Interviewer: What is the target here, and what are we starting from? I have these sequences, each chain numbered sequentially.
Target: MSSTQANFVTHPSKNGRDAHNLSSLMERLTTLISRDLARMDNDADIQSLASLTDDQLLLEVISKSATLRSAMDERQLKKELRRAKAKQEFYEDLKEFGGTVKAKDAAVLLNATRQTVNNHIKNGKLIGIKDGTDYLIPAFQFLETGKVNHLEEILGLMSKCAPITQCSFFMASMVDEGKPYEARISVLRRGPTQQELDYIKRDAKLLLSHTAS
Starting antibody Fv, heavy-chain and light-chain: VH: EVQLQESGPSLVKPSQTLSLTCSVTGDSIKDAIWSWIRKFPGNKLEYMGYIMQNGVTYYHPSLKSRISITRDTSKNQHYLQLSSVTTEDTATYYCANGELEYWGEGTLVTVSA VL: DIVLTQSPATLSVTPGDSVSLSCRASQSVRTSLHWYQQKSHESPRLLIKYASQSMSGIPSRFSGSGSGTDFTLSINSVETEDFGMYFCQQDYDNPDTFGGGTKLEIK

Computed backbone of the complex, before any changes:
């Protein structure tokens, strides 16, 4: 059936500690490797890699990646790096606004079913960022119960914007005489003045106009 | 590194309230979901409930009349209270984060007259 | 509640054997199925999240597969340190639920 095999390779990690620097590095490496693997043209090459020991796999992936990189356009590589960095910065910013919750948790906050949450995301009434097979739902959208006031109306003004763009709009500061003072979502949560609400709506409309041009 | 540690009494009498504290170090609790789980004799795990970033809670339906999960962000602690306990509440109690990736060491609580 | 049924309840093996542990959900959880190891006197340790994503530091001999209602944890060439309890858990819908566990023991 099977033999005694010394299985001895562990992932390199320093002292078992979870550090944000290691997490950042792992995300970068994963992005690079995923792109290079996606450029392999057939399942037989991938099956061959899947059968290797961890040490052999690491060496072979590095070797194939170096070969692919020597042929790869430098501009495309820079573009991919900028995208990965922007994505990381976005999720770091989102942590300052409460991070994300899962659809089952949003259902609790809305006193609704998971299906209702999914429908709200599909209909543009709630921001959900698709991550694999699930949604990451920015928590700043919720009060203790229900949604932040005016959220659905303002989302309606940005209905053609991508979810990350919608989040960035809400996390960005209001501006008074050229000086930023408070994030739009923070203003909405505390209860905006009519003037503040009008400015938020105006800016939301302008965002769609610029992305549509 | 995020670390969790449960504390509280190991023996509770029937009909009393079980009170446990989870102390969290290595990160702030204010921006995450925090959970309680228990393991009965015989290796049965039960998810008890959680508290969200904004203080909203979810409780397992079988416990909802007896359970309270609260937190104190200034102490970086969250708490479990389970009222009207019986011998069937004897279990090892764990606190964990929302994704159940980081777990406390667990504390055995025995409910006995 | 989504019921998770694990089989077998006990699996007696010799180090070096390869094994597969089953978890079946009473309704689809898509890929929101996670695998834990718990050794005596220890807290549960997350091995695999989202059916197939190995956690950092988990030996490559552990792998997960499946989606929907049928899930498998595979251990290629069991080592002496692998003996203990294995649980599946879903967080697709509230409440989270756990399987009854599979005990992996030395023959």
């Amino acid at each position: 059936m099977s033999s005694t095999q010394a299985n001895f390779v562990t992932h390199p990690s320093k002292n078992g500690r979870d550090a944000h620097n290691l997490s950042s590095l792992m995300e970068r490496l994963t992005t690079l490797i995923s792109r290079d693997l996606a450029r392999m043209d057939n399942d037989a090459d991938i099956q061959s890699l899947a059968s290797l020991t961890d040490d052999q796999l690491l060496l072979e992936v590095i070797s194939k990646s170096a070969t692919l990189r020597s042929a790869m356009d430098e501009r495309q590589l820079k573009k991919e790096l900028r995208r990965a960095k922007a994505k990381q910065e976005f999720y770091e910013d989102l942590k300052e606004f409460g991070g994300t919750v899962k659809a089952k948790d949003a259902a609790v906050l809305l006193n609704a079913t998971r299906q209702t949450v999914n429908n709200h995301i599909k209909n543009g009434k709630l921001i959900g960022i698709k991550d694999g097979t699930d949604y990451l739902i920015p928590a700043f959208q919720f009060l203790e119960t229900g949604k932040v006031n005016h959220l659905e109306e303002i989302l309606g003004l940005m209905s053609k914007c991508a979810p990350i763009t919608q989040c960035s709009f809400f996390m960005a500061s209001m501006v008074d005489e050229g000086k930023p003072y408070e994030a739009r979502i923070s203003v909405l949560r505390r209860g905006p003045t009519q003037q503040e609400l009008d400015y938020i709506k105006r800016d939301a409309k302008l965002l769609l106009s610029h992305t549509a041009s | 590194e995020v670390q969790l540690q449960e504390s509280g009494p190991s023996l509770v009498k029937p009909s009393q309230t079980l009170s446990l504290t989870c102390s969290v170090t290595g990160d702030s609790i204010k921006d995450a979901i925090w959970s309680w789980i228990r393991k009965f004799p015989g290796n049965k795990l039960e998810y008890m409930g959680y508290i969200m970033q904004n203080g909203v809670t979810y409780y397992h339906p079988s416990l909802k009349s007896r359970i309270s999960i609260t937190r104190d962000t200034s102490k970086n602690q969250h708490y479990l209270q389970l009222s009207s306990v019986t011998t069937e509440d004897t279990a090892t109690y764990y606190c964990a984060n929302g994704e159940l990736e980081y777990w406390g060491e667990g504390t055995l609580v025995t409910v006995s007259a | 509640d989504i019921v998770l049924t694990q089989s077998p309840a006990t699996l007696s093996v010799t180090p070096g054997d390869s094994v597969s542990l089953s978890c079946r959900a009473s309704q689809s959880v898509r890929t929101s199925l996670h695998w834990y190891q718990q050794k005596s006197h220890e807290s549960p340790r997350l091995l695999i999240k989202y059916a197939s994503q190995s956690m950092s530091g988990i030996p490559s001999r552990f792998s997960g597969s499946g989606s929907g209602t049928d899930f498998t944890l595979s251990i290629n060439s069991v080592e002496t340190e692998d003996f203990g309890m294995y649980f599946c858990q879903q967080d697709y819908d509230n409440p989270d639920t756990f399987g009854g566990g599979t005990k992996l023991e030395i023959k």

Designer: The target is a DNA-binding protein from Pseudomonas, and the sequence may be just one of its domains. Everything I describe, poses and outcomes alike, is computed from predicted structures and judged at the interface; none of it is measured.

Interviewer: Where does the antibody sit?

Designer: On a surface of helices, strands and loops. In the starting model, heavy-chain Y50 hydrogen-bonds target D105, and heavy-chain M52, V56 and Y58 cover target V108 and L109. Light-chain D91 and D96 form salt bridges with target K102 and K104, while light-chain Y92 lies against target R114. That is the first working design.

Interviewer: Take heavy-chain N54→T, in CDR-H2. Would it be a gain or a loss for binding to the target?

Designer: Neither one, by prediction, so the working design stays. N54 only grazes target L109, L143 and E144. T54 settles against L109, and the pose shifts, adding a salt bridge from heavy-chain D27 to target K95. Those extra contacts bring no predicted gain, and the model doesn't show why.

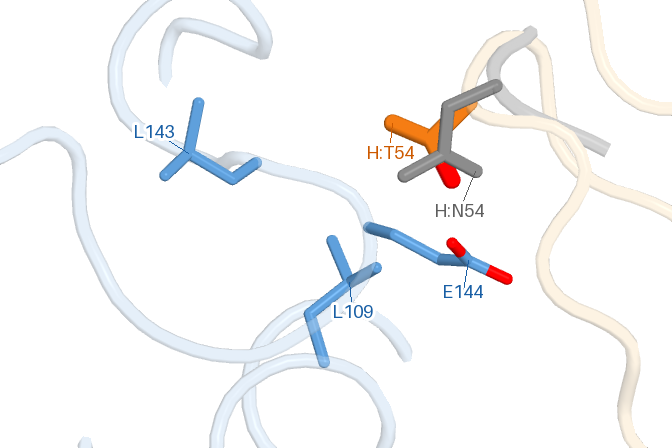
Heavy-chain N54→T, with the old side chain in gray, the new one in orange, and target L109, L143 and E144 in blue. In every panel, a dashed line is a polar contact in that particular model; only those that persist from model to model count as bonds in the text.

Interviewer: Now light-chain R30→G, in CDR-L1. Is this variant a stronger binder than the working design?

Designer: No, equivalent, as predicted, and it isn't adopted. R30 sits near target K130, a like charge; G30 has only slight contact with target T133. The arginine has no favorable contact to lose, which probably explains why removing it costs little.

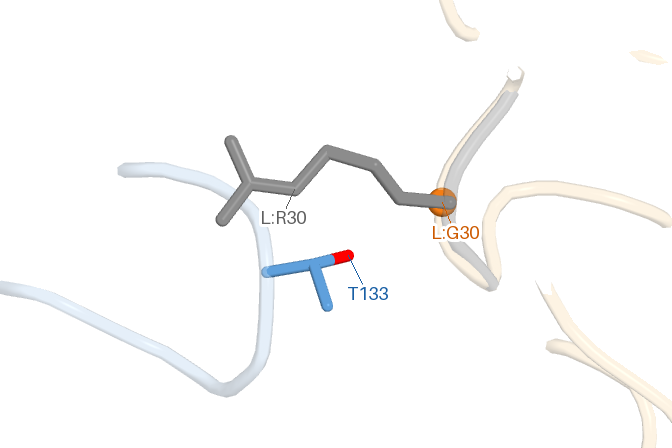
Light-chain R30→G, with target T133 drawn.

Interviewer: Next, a pair: heavy-chain Q53→P in CDR-H2 with light-chain T31→S in CDR-L1. Does it damage the interface?

Designer: No, predicted binding likely holds, though the working design is kept. Q53 has only light contact with target G98 and T100, and P53 has none that lasts. T31 hydrogen-bonds target T133, while S31 merely grazes it. Evidently these contacts are not decisive in this pose.

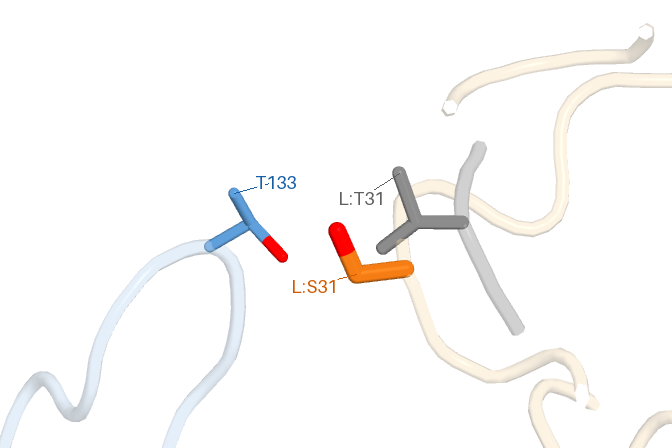
Light-chain T31→S, with target T133 drawn.

Interviewer: What about light-chain T31→I/S32→L, both in CDR-L1? Would the binder bind better or worse?

Designer: Worse, apparently, in the prediction, so it is dropped. I31 loses the hydrogen bond to target T133. L32 leaves the edge of target D134 for target R75, in a different pose. Two greasy side chains probably suit this polar patch poorly, but the pair can't say which swap matters more.

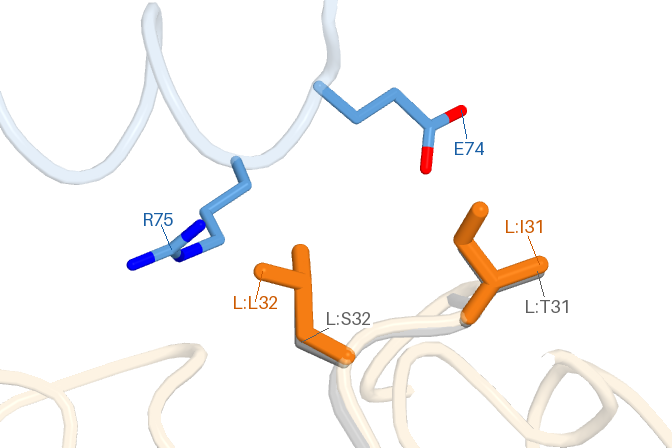
Light-chain T31→I and S32→L, with target E74 and R75 drawn.

Interviewer: Heavy-chain Y102→F, in CDR-H3: what does it do to the binder's affinity for the target?

Designer: Nothing meaningful; predicted affinity holds steady, and the working design is unchanged. Neither Y102 nor F102 has a steady target contact, so losing the hydroxyl probably costs the interface nothing.

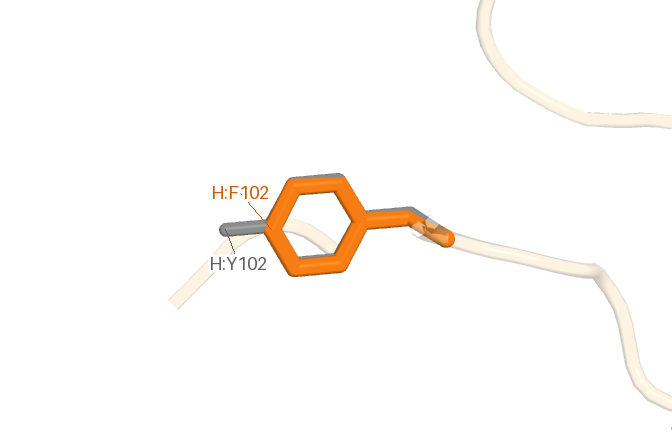
Heavy-chain Y102→F, with no target residue close enough to be drawn.

Interviewer: Explain what heavy-chain M52→L in CDR-H2, joined with light-chain S32→D in CDR-L1, does to binding.

Designer: It impairs predicted binding severely, and the variant is rejected. M52 lies against target D105, V108 and L109, and S32 is at the margin of target D134. With both swaps, the model no longer places the antibody reliably. D32 would bring a negative charge toward D134, a plausible problem, but the two effects can't be separated.

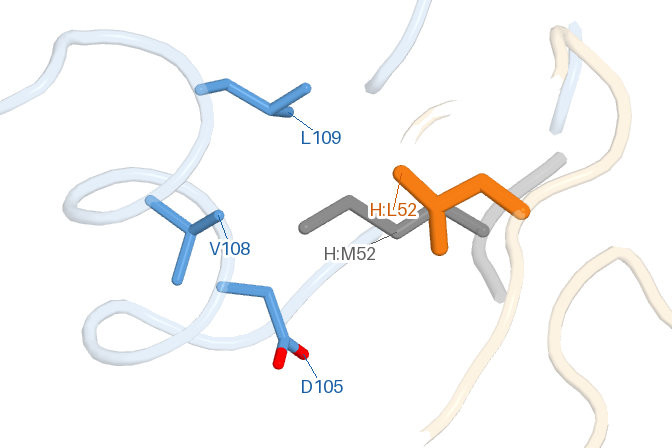
Heavy-chain M52→L, with target D105, V108 and L109 drawn.

Interviewer: Light-chain D91→T, in CDR-L3, on its own. A gain or a loss?

Designer: A loss, and a large one, by prediction; the working design stands. D91 forms the salt bridge with target K102. Threonine has no charge to offer that lysine, and the predicted pose is no longer dependable. As a single swap, it points directly at D91.

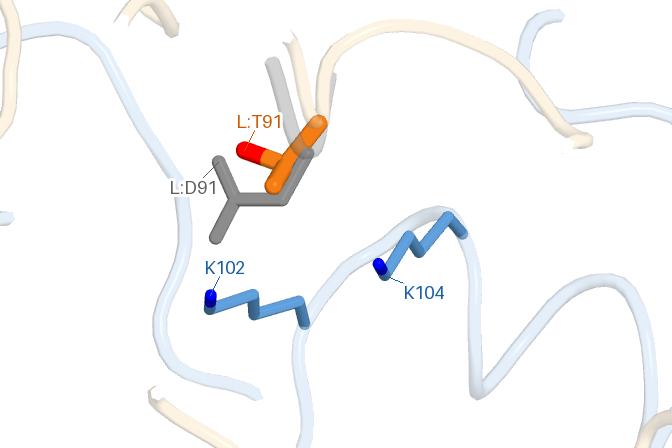
Light-chain D91→T, with target K102 and K104 drawn.

Interviewer: Two heavy-chain swaps, N54→V in CDR-H2 and E99→Y in CDR-H3. Is the variant stronger than the working design?

Designer: Yes, stronger, as predicted, and it becomes the working design. V54 now rests on target L143 and E144, where N54 made only marginal contact. Y99 lies along target K102, which E99 hardly reached. Light-chain Y50 also gains a hydrogen bond to K102. More nonpolar and aromatic surface probably helps, though the swaps share the credit.

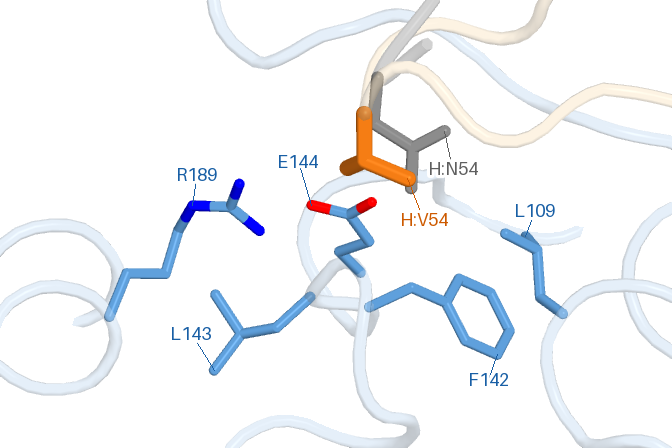
Heavy-chain N54→V, with target L109, F142, L143, E144 and R189 drawn.

Interviewer: Light-chain D91→Y/Y92→P, side by side in CDR-L3: does that damage the interface?

Designer: Yes, predicted binding likely suffers, and badly; it goes no further. D91 holds its salt bridge with target K102, and Y92 covers target R114 while its backbone hydrogen-bonds the same residue. With both replaced, no trustworthy pose remains. Losing the negative charge beside K102 is a likely part of it, as Y91 can't replace it.

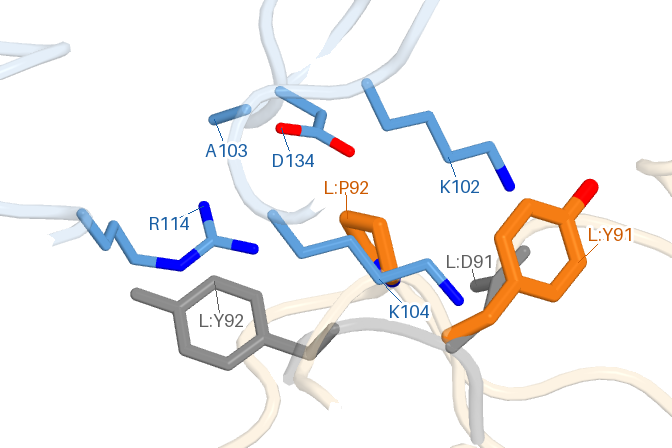
Light-chain D91→Y and Y92→P, with target K102, A103, K104, R114 and D134 drawn.

Interviewer: Would heavy-chain M52→L/V54→N, both in CDR-H2, make the binder bind better or worse?

Designer: Worse, by prediction, so the working design keeps M52 and V54. L52 still touches target D105 and L109 but gives up V108. N54 slips back to glancing contact with target L109, L143 and E144. Heavy-chain Q53 also loses a hydrogen bond to the backbone of target G98. Reduced nonpolar contact is a reasonable explanation, shared between the swaps.

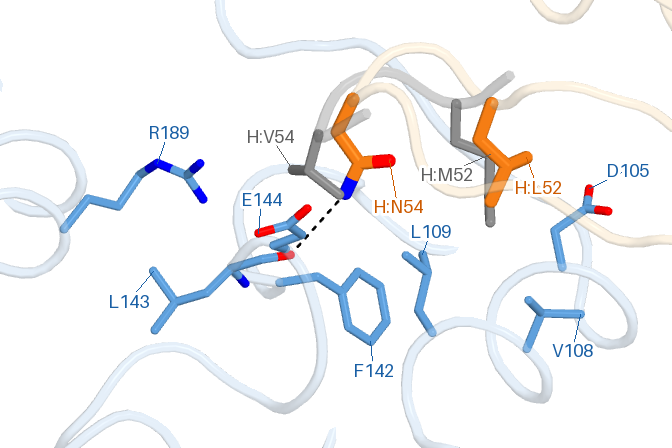
Heavy-chain M52→L and V54→N, with target D105, V108, L109, F142, L143, E144 and R189 drawn.

Interviewer: Heavy-chain D31→R in CDR-H1, with light-chain Y50→N in CDR-L2. What does the pair do to affinity?

Designer: Raises it, in the prediction, and this is the new working design. D31 rests against target G98; R31 instead forms a salt bridge with target E96 and lies along K95. Light-chain Y50 gives up its hydrogen bond to target K102, and N50 makes one to target D131. The new charge pairing with E96 probably contributes, but the swaps aren't tested apart.

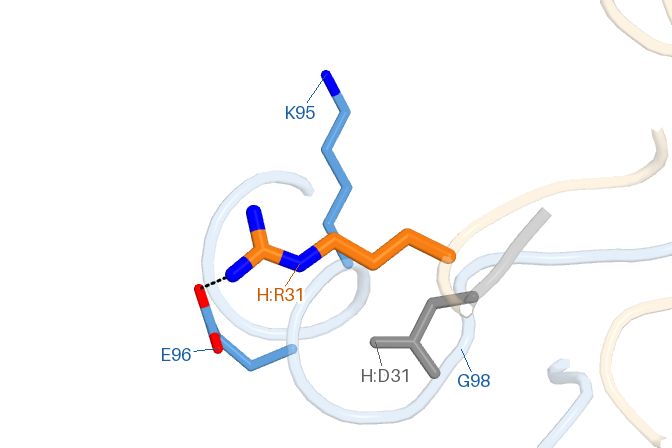
Heavy-chain D31→R, with target K95, E96 and G98 drawn.

Interviewer: Explain what light-chain N50→V, in CDR-L2, does to binding.

Designer: It impairs predicted binding, so N50 stays. N50 hydrogen-bonds target D131; V50 just skims D131 and G132. Valine's side chain can't hydrogen-bond, the likely reason for the loss. Light-chain T31 gains a hydrogen bond to the backbone of target T133, but that doesn't rescue the variant.

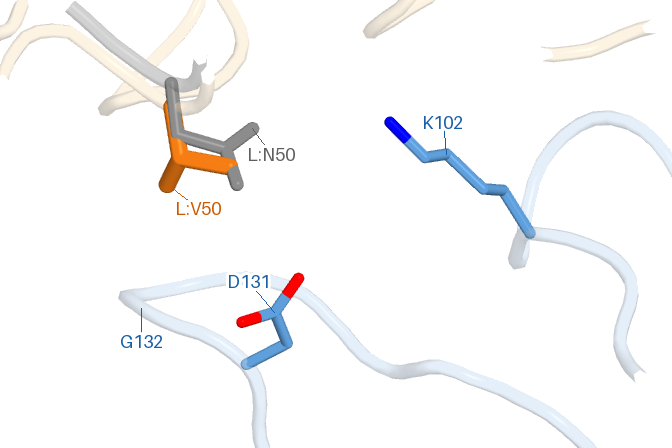
Light-chain N50→V, with target K102, D131 and G132 drawn.

Interviewer: Heavy-chain V54→G, in CDR-H2, alone. A gain or a loss?

Designer: A loss, as predicted, and V54 is retained. V54 sits on target L143 and E144, while G54 has only a trace of contact with E144. Having no side chain to cover that patch is the probable cause. The salt bridge from heavy-chain R31 to target E96 disappears too.

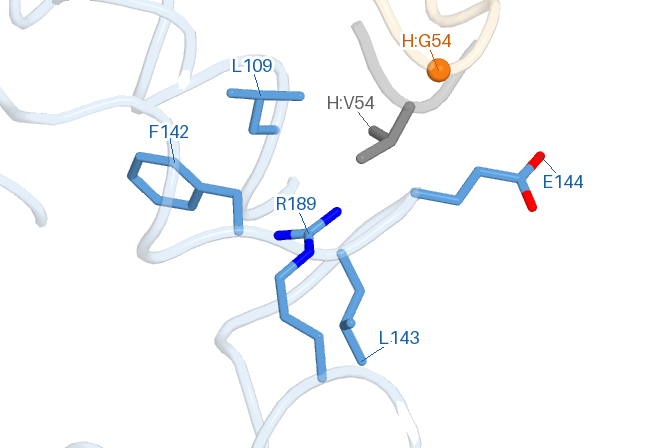
Heavy-chain V54→G, with target L109, F142, L143, E144 and R189 drawn.

Interviewer: Heavy-chain Y50→F in CDR-H2 with light-chain Y92→R in CDR-L3: is that variant stronger than the working design?

Designer: No, much weaker, by prediction; it is discarded. Y50 hydrogen-bonds target D105, which F50 can't do without the hydroxyl. R92 keeps the backbone hydrogen bond to target R114 but sets a positive charge against another. Either change could hurt, and the pair doesn't divide the blame.

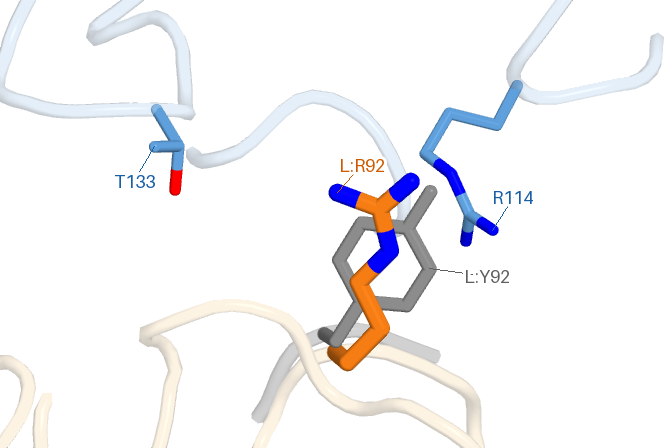
Light-chain Y92→R, with target R114 and T133 drawn.

Interviewer: Heavy-chain Y58→R in CDR-H2, plus light-chain S32→A in CDR-L1. Does this damage the interface?

Designer: Yes, predicted binding likely suffers, and the working design stays put. Yet R58 lies more fully on target V108 than Y58 does, and A32 gives up only a slight contact with target D134. Light-chain P8 and L11 lose contacts elsewhere, with target Q5 and F8. The contacts don't clearly explain the result.

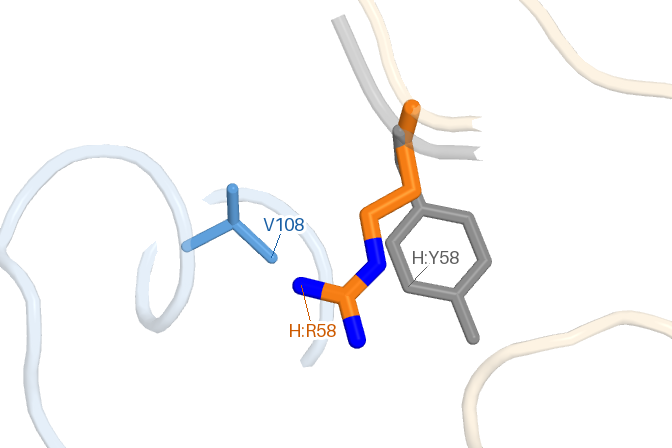
Heavy-chain Y58→R, with target V108 drawn.

Interviewer: Light-chain S56→E in CDR-L2 and D96→E in CDR-L3: would the binder bind better or worse?

Designer: Neither; predicted binding should be similar, and the pair isn't carried forward. Residue 56 has no steady target contact before or after. E96 keeps the salt bridge with target K104 that D96 makes, probably because the negative charge is preserved.

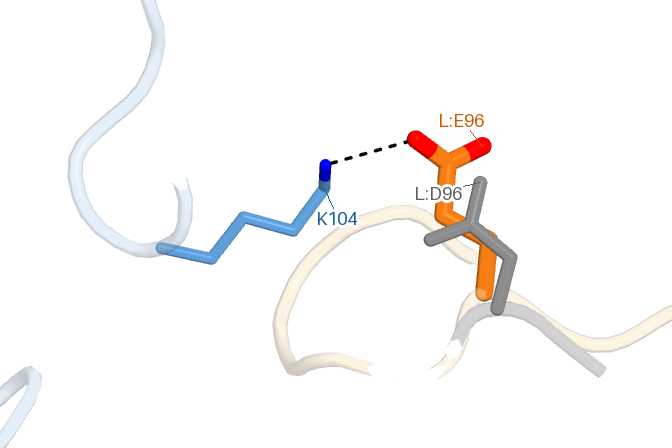
Light-chain D96→E, with target K104 drawn.

Interviewer: Light-chain R30→G again, this time on the current working design. What does it do to affinity?

Designer: Raises it, by prediction, and the swap is adopted. Both R30 and G30 only brush target T133. Elsewhere, heavy-chain Y50 gains contact with target D105, and light-chain T31 gains a hydrogen bond to the backbone of T133. Similar gains appear in variants that don't improve, so the contacts don't fully explain this.

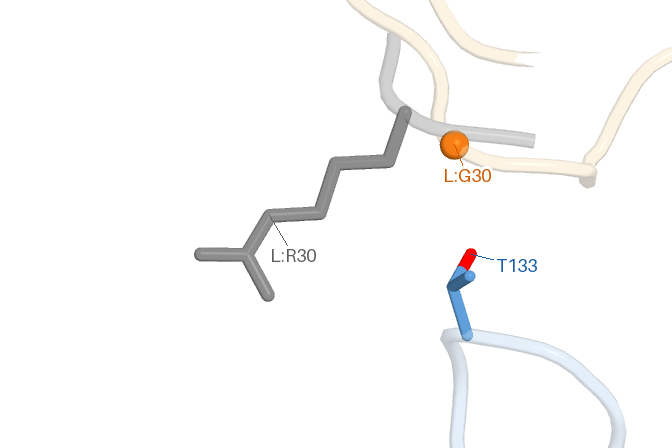
Light-chain R30→G, with target T133 drawn.

Interviewer: So which design is the overall best?

Designer: This one, predicted to bind far better than the start. It carries heavy-chain D31→R, N54→V and E99→Y, and light-chain R30→G and Y50→N.
Final design: VH: EVQLQESGPSLVKPSQTLSLTCSVTGDSIKRAIWSWIRKFPGNKLEYMGYIMQVGVTYYHPSLKSRISITRDTSKNQHYLQLSSVTTEDTATYYCANGYLEYWGEGTLVTVSA VL: DIVLTQSPATLSVTPGDSVSLSCRASQSVGTSLHWYQQKSHESPRLLIKNASQSMSGIPSRFSGSGSGTDFTLSINSVETEDFGMYFCQQDYDNPDTFGGGTKLEIK

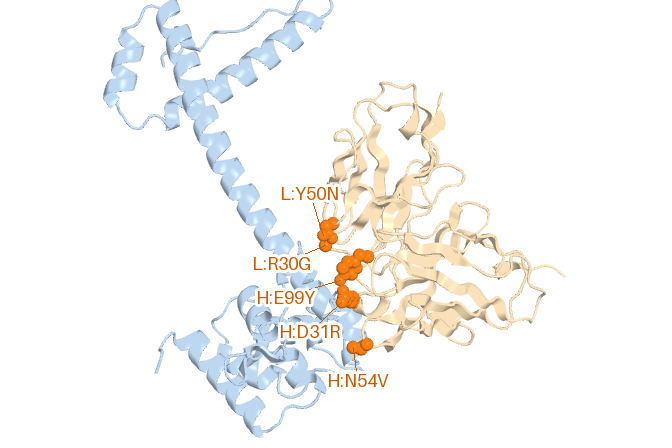
The whole final complex, with the target in pale blue, the binder in pale orange, and the side chains that differ from the start as orange spheres.

Interviewer: What does this target want from a binder?

Designer: The predictions favor matching its charges first. Light-chain 91 should be aspartate facing target K102; threonine alone is very costly. Light-chain 96 needs an acid for K104, and glutamate seems to serve as well as aspartate. Arginine at heavy-chain 31 suits E96, though it arrived with another swap.

Interviewer: And the uncharged positions?

Designer: Heavy-chain 54 favors valine over L143 and E144; glycine alone is worse. Light-chain 50 favors asparagine, which can hydrogen-bond D131, over valine. Tyrosine at heavy-chain 99 looks useful beside K102, but its gain is shared with V54. Keeping heavy-chain M52 and Y50 and light-chain Y92 is prudent, since every variant changing them is predicted worse, always with a second swap involved.

Interviewer: What should a designer avoid?

Designer: Avoid removing the acid at light-chain 91, and be wary of positive charge near R114 or greasy side chains at light-chain 31 and 32. Light-chain 30 does well with glycine, while heavy-chain 102 tolerates phenylalanine. And don't just add up contacts: some variants here gain them without any predicted benefit.